The starting design is a 63-residue minibinder that lays two helices against a DUF4272 domain-containing protein from Chitinophaga.

Target sequence: MLAARITRIEERLAQHGINNYQIAYPEYLNFDHQLFATPREVGCRVMILLAIAYTIQDNSKKFGIVNWLKNENIWSYVSEKETIYLNGGTVSDDTLMALCWRIEAAYILAWSLNLVKDRPVPGQELSEEQISELIDSLPALGDNLGDFLDRLYFRSPEEIYDENIFYELTTTHYRDTLFAGRRSTADVHVPASFERHLALNWLRRFMNVRDWDLTDTSTL

Starting binder: MSVQENLEKRIKEEKERAEEKIREVLEKYDSGDEESVEKAIKEIIKIIALFFGRVFVLKFLAS

Modelled complex:
Amino acid sequence: MLAARITRIEERLAQHGINNYQIAYPEYLNFDHQLFATPREVGCRVMILLAIAYTIQDNSKKFGIVNWLKNENIWSYVSEKETIYLNGGTVSDDTLMALCWRIEAAYILAWSLNLVKDRPVPGQELSEEQISELIDSLPALGDNLGDFLDRLYFRSPEEIYDENIFYELTTTHYRDTLFAGRRSTADVHVPASFERHLALNWLRRFMNVRDWDLTDTSTL
Amino acid sequence: MSVQENLEKRIKEEKERAEEKIREVLEKYDSGDEESVEKAIKEIIKIIALFFGRVFVLKFLAS
């Protein structure tokens, strides 16, 4: 079964123009889903990411969002950098740009919880229809979250892990082409793939890192 | 060539790509009416967002 998973991942990479990488360590496909973040923790992360995306579009909503997250008892899941941003602190241009793409992380995490049907297309950012599906799958910002968060469950852990490996190998491809001084012609959306890779590394506690801000998109 | 030299070259290429795409948008929406201006602004914002996103990832990969 490891061989079949390897073949599927490598064939999918090839479909997107990534042919220069093979899985050298089959043990990287071995995982213990008990080490993953819990479905509830992932749901909290999705709601926080969506709330942040909303405040980027309308900064006047930050105070209300902070109060809501505290009232729903999920403020402790907000990261240090996110806390600085939400409390009106100065954030770097790099942080602001990363926050603009966070909807991609929210979507792939929601996909891991069966809240949206299809995984995102590697070569494209989320469509308006996909963002609408994501929003429609979640409680409204400001709503009570308890029942929603308590009923969450993952899709197949193997599906989640293999999607994470697909994006890890995508990141490896872009790093290798950069180091070699080559241009990639891969059919993969660079900022979107970075966010999807980071989100799933966080979910599976890659390198035992639980902190969202410290989550590493290192490759095999 | 060093990774830093590769990064600088790649960033320059990304800047040139973004500038060309912006020029194409301005040519495509050469009318001064409100609808054309709105469409051009939306496309330019997407080009800029993609440029900064790609540069951010390149810097991360080089670090």
């Amino acid at each position: 079964m490891l061989a079949a998973r390897i073949t599927r991942i490598e064939e999918r990479l090839a479909q997107h123009g990534i042919n220069n990488y093979q899985i050298a360590y089959p043990e990287y496909l071995n995982f213990d889903h008990q080490l993953f973040a819990t479905p509830r923790e992932v749901g909290c992360r999705v709601m926080i990411l969506l709330a942040i995306a909303y405040t980027i579009q309308d900064n006047s909503k930050k105070f209300g969002i902070v109060n809501w997250l505290k009232n729903e008892n999920i403020w402790s899941y907000v990261s240090e950098k996110e806390t600085i941003y939400l409390n009106g602190g100065t954030v770097s241009d790099d942080t602001l740009m990363a926050l603009c793409w966070r909807i991609e992380a929210a979507y792939i995490l929601a996909w891991s919880l069966n809240l949206v049907k299809d995984r995102p297309v590697p070569g494209q950012e989320l469509s308006e229809e996909q963002i609408s599906e994501l929003i429609d799958s979640l409680p409204a910002l400001g709503d009570n979250l308890g029942d929603f968060l308590d009923r969450l469950y993952f899709r197949s852990p193997e599906e989640i892990y293999d999607e994470n490996i697909f994006y890890e190998l995508t990141t490896t491809h872009y790093r290798d082409t950069l180091f070699a001084g080559r241009r990639s012609t891969a059919d993969v959306h660079v900022p979107a793939s970075f966010e999807r890779h980071l989100a799933l590394n966080w979910l599976r506690r890659f390198m035992n890192v639980r902190d969202w801000d410290l989550t590493d998109t290192s490759t095999l | 060539m060093s990774v830093q030299e590769n990064l600088e070259k790649r960033i320059k290429e990304e800047k040139e790509r973004a500038e060309e795409k912006i020029r194409e948008v301005l040519e495509k929406y050469d009318s001064g009416d409100e609808e054309s201006v709105e469409k051009a602004i939306k496309e330019i914002i997407k080009i800029i967002a993609l440029f900064f996103g790609r540069v951010f990832v390149l810097k991360f990969l080089a670090s």

On binder helix 1, V3 and N6 meet the target around L178 and F179, while R10 and R17 sit near target R183. Helix 2 sets L50, F52, R54, F56, V57, F60 and L61 against a largely nonpolar target surface that includes M97, Y174, V190, P191 and F194. Every structure and binding effect here is computed, not measured. Each mutant is built on the best design so far, the parent sequence.

Relative to the parent sequence, N6L+F56W+L58Y+L61E greatly weakens the predicted association. No reliable pose emerges, so the cause is uncertain. Leucine cannot make N6's side-chain hydrogen bonds to the target backbone, and glutamate puts a charge where L61 rests against target Y174 and R175.

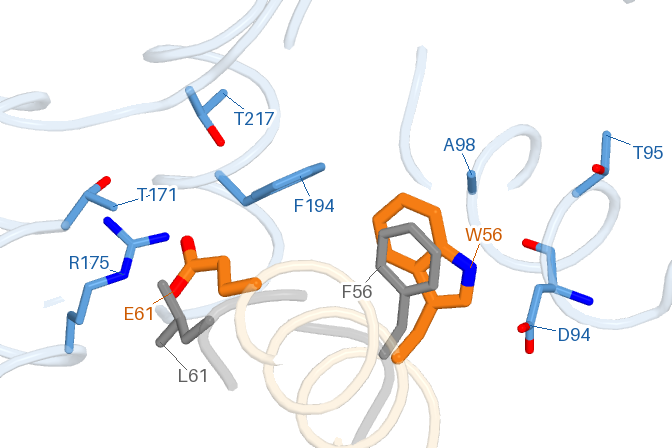
F56W and L61E overlaid on the parent pose near target D94, R175 and F194, with old side chains gray, new ones orange and target residues blue. The close-ups each come from a single predicted structure, whose polar contacts are dashed; a bond that most other predictions lack is treated as absent in the text.

Per the model, L50F+G53E probably impairs recognition severely. This mutant cannot be placed with confidence either. Binder G53 lies just against target W101 and P191, where a glutamate may be both crowded and poorly solvated.

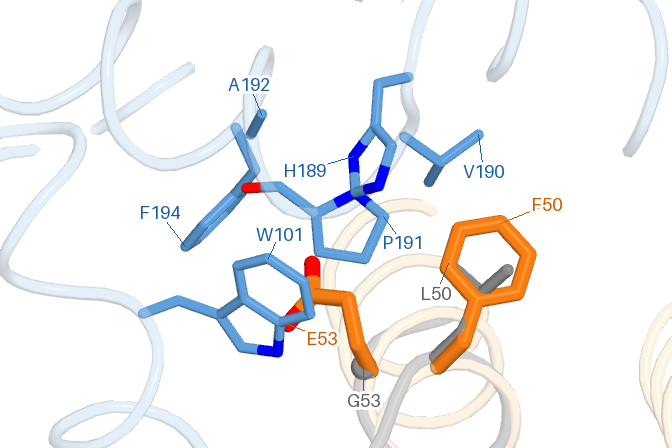
L50F and G53E overlaid on the parent pose near target W101 and P191.

With V3N, the binder is expected to bind far worse. Its placement becomes uncertain from this replacement alone, suggesting that valine's hydrophobic contact with target F179 helps anchor helix 1.

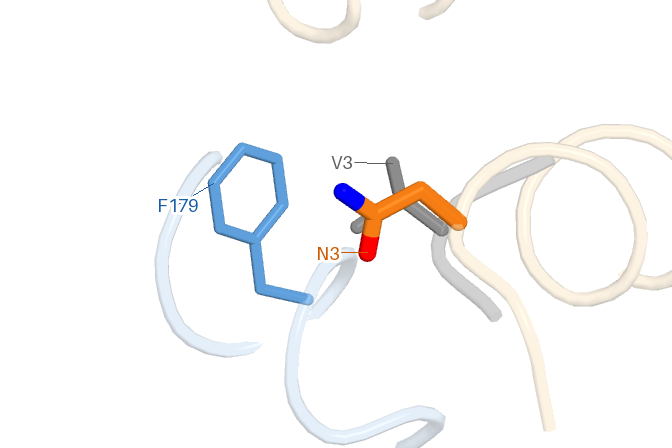
V3N overlaid on the parent pose beside target F179.

A49D+R54Y+F56D+L61H sharply weakens the modelled association. There is no dependable pose to inspect, but one suspect is D56, which trades an aromatic contact with target F194 for a negative charge beside target D94.

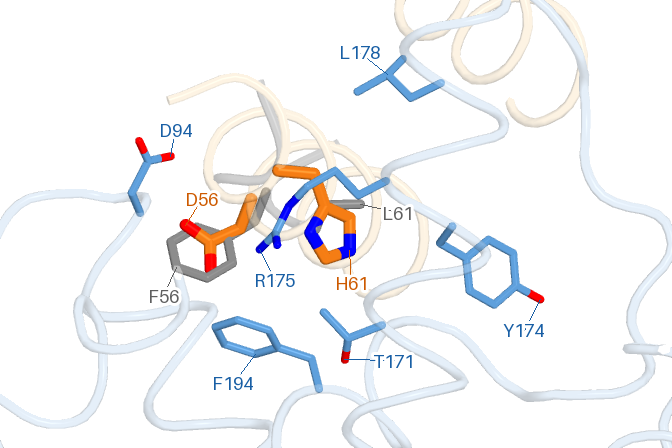
F56D and L61H with target D94, Y174, R175 and F194.

V3W+V57E probably impairs recognition badly, according to the model. The binding mode is again unresolved. Tryptophan may be too large beside target F179, and glutamate is a poor match for target V190 and F194, which V57 covers.

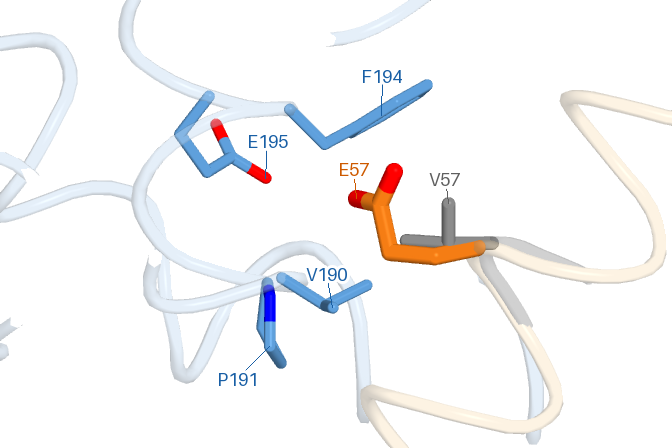
V57E overlaid on the parent pose near target V190, P191 and F194.

Make R10F, and predicted binding is far better. Arginine holds a positive charge close to target R183, whereas phenylalanine lies against target L178, G181 and R182. Binder K9 also gains a hydrogen bond to the G181 backbone. Relief of repulsion and new packing plausibly both contribute, and this becomes the parent sequence.

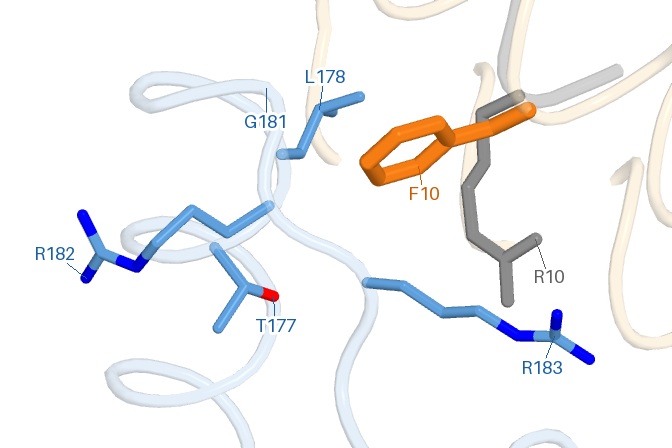
R10F with target L178, G181, R182 and R183.

Against that parent, A49R+R54T strengthens the computed association. Alanine only grazes target M97 and W101, but arginine is long enough to lie along W101 and form a salt bridge with target E125. T54 keeps contact with target V190 while letting go of P191. The two effects cannot be separated, and both replacements carry forward.

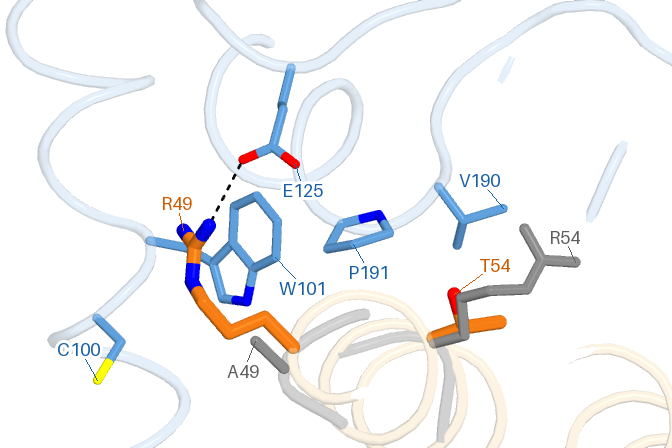
A49R and R54T with target W101, E125, V190 and P191.

Per the model, E13W+G53L probably damages recognition severely. W13 settles against target R183 and L53 against target M97, W101 and P191. However, binder R49 loses both W101 and E125, and binder K42 loses its salt bridge to target E128. Leucine may prop the helix away from a surface that glycine lets it approach.

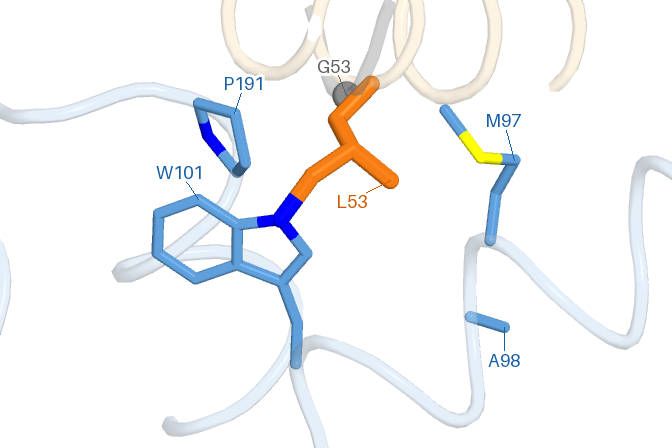
G53L with target M97, A98, W101 and P191.

With D30S+L50N+F52L+F56L, the binder is predicted to bind better. L50 rests on target H189 and P191, whereas N50 meets W101 and hydrogen-bonds to E125 and H189, suggesting that this spot rewards a polar group. L52 retains target M97, L56 touches target M97 and A98 as well as D94, and loop residue 30 makes no lasting contact. No replacement is tested alone, and all four enter the parent sequence.

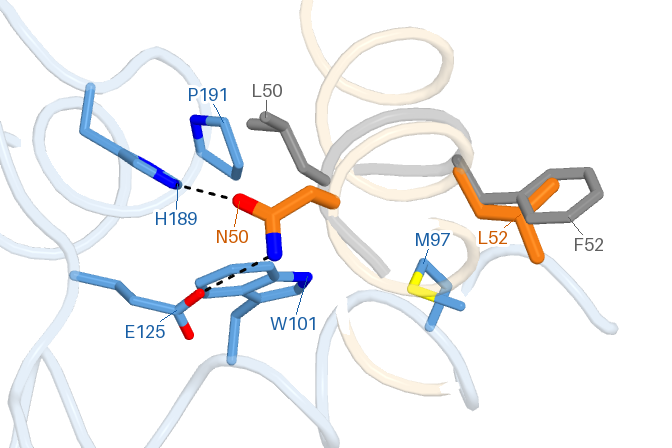
L50N and F52L with target M97, W101, E125 and H189.

Relative to this parent, F10Q+N50S weakens the predicted association. Q10 exchanges broad contact along target T177, L178 and G181 to R183 for a hydrogen bond to the R182 backbone, and binder N6 and K9 lose contacts too. S50 keeps its hydrogen bonds but no longer reaches target W101. Hydrogen bonding apparently does not make up for the lost packing.

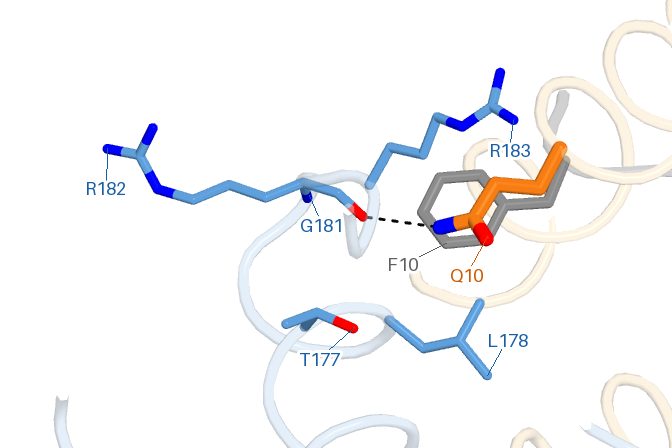
F10Q with target T177, L178, G181 and R182.

V3I+F10A+R17D+S63Q probably leaves recognition intact in the model. A10 gives up nearly all the ring's contacts, but D17 turns a like-charge pairing with target R183 into a salt bridge. I3 adds target L178, binder K59 pairs with target D94, and Q63 stays uninvolved. Gains may offset losses here, and the parent sequence is kept.

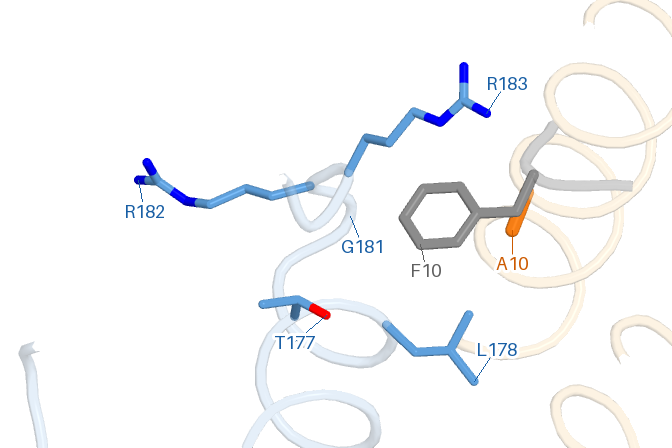
F10A with target L178, G181, R182 and R183.

If G53T+F60Q is made, expected binding is worse. T53 hydrogen-bonds to target W101, yet binder N50 loses W101 and E125, as though even a small side chain displaces its neighbour. Q60 still touches target F194, though without an aromatic ring, so either replacement could be responsible.

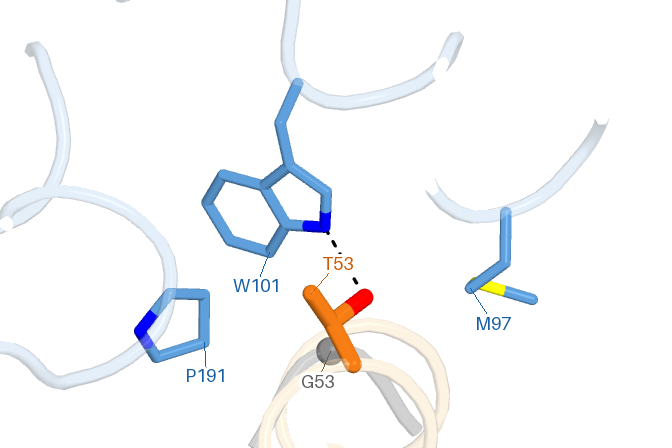
G53T with target M97, W101 and P191.

K46N+G53W greatly weakens the computed association. The contacts do not readily explain this: N46 hydrogen-bonds to target E125, which K46 leans on, while W53 spreads from target M97 to F194 and hydrogen-bonds to E195. Only binder L56's contact with target A98 disappears. Accommodating the large ring may strain the interface.

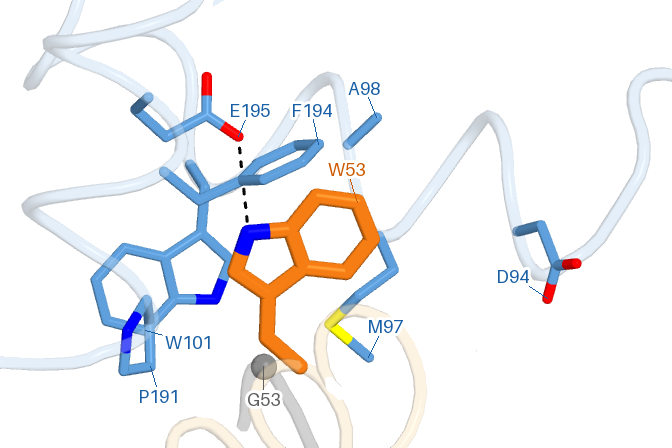
G53W with target M97, W101, F194 and E195.

Per the model, E14Y+L58Y probably leaves recognition about the same. Y58 engages target L178 and V190, where leucine only brushes L178, but the salt bridges from binder E13 and E14 to target R183 vanish. It looks like an even trade, and neither replacement is kept.

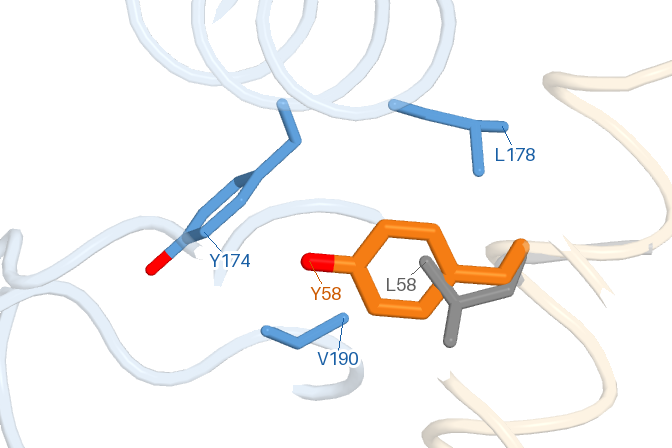
L58Y with target Y174, L178 and V190.

With N6E+F10T+V57M+F60W, the binder is predicted to bind far worse. E6 loses the hydrogen bonds to the backbone of target L178 and F179, and T10 retains only L178. The larger M57 and W60 reach additional target residues, including Y174 and D216, but binder N50 loses its bond to target E125. The added bulk seemingly cannot compensate for a loosened helix 1.

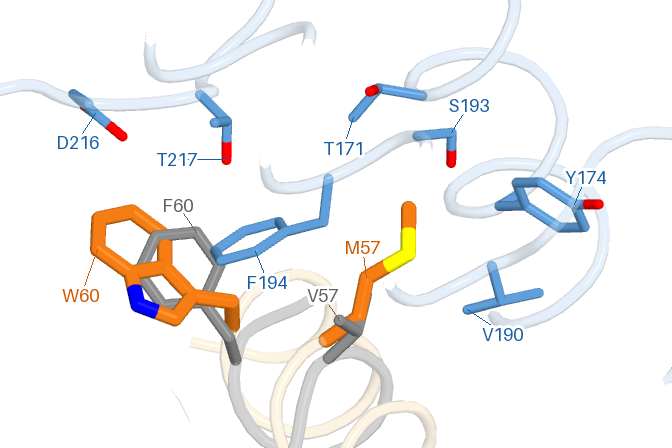
V57M and F60W with target Y174, V190, F194 and D216.

Compared with the parent sequence, K42N+N50M+L52M+G53Y weakens the modelled association. N42 drops the salt bridge to target E128, and M50 forfeits the hydrogen bonds to target E125 and H189, while M52 keeps target M97. Y53 makes extensive new contacts, including a hydrogen bond to target E195, apparently without repaying those losses.

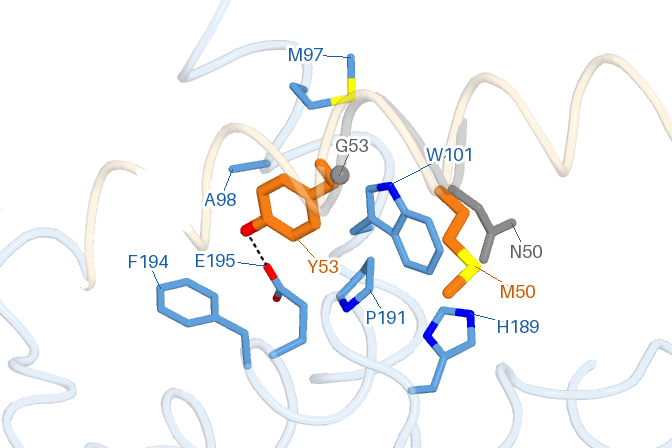
N50M and G53Y with target W101, H189, P191 and E195.

The best design overall is R10F+D30S+A49R+L50N+F52L+R54T+F56L, which ranks far above the start and has a confidently predicted interface.

Final binder: MSVQENLEKFIKEEKERAEEKIREVLEKYSSGDEESVEKAIKEIIKIIRNFLGTVLVLKFLAS

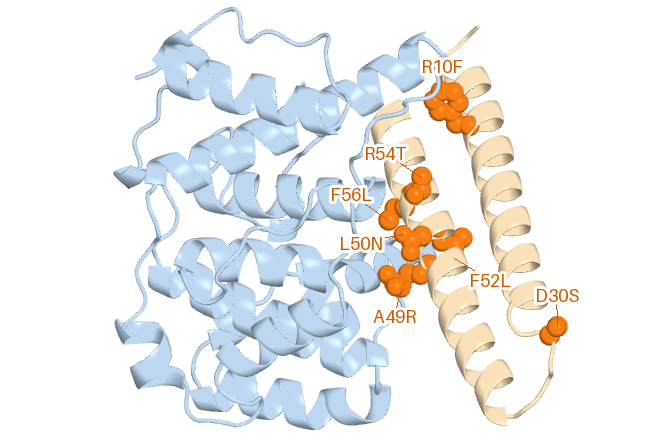
The final complex, with the target pale blue, the binder pale orange and side chains that differ from the start as orange spheres.

On binder helix 1, the predictions favor a branched hydrophobic residue at position 3 for target F179, asparagine at 6 for the adjacent target backbone, and phenylalanine at 10, although alanine is tolerated there alongside other changes. Acidic side chains appear to suit the neighbourhood of target R183.

On helix 2, they favor K42 and R49 opposite target E128 and E125, and an asparagine at 50 that both hydrogen-bonds and touches target W101. Nonpolar residues at 52, 56, 57, 60 and 61 cover the hydrophobic surface. Avoid asparagine at 3, arginine at 10 and acids on that nonpolar face. Keep glycine at 53: every mutant that replaces it ranks lower, even with added contacts, though each carries other replacements too.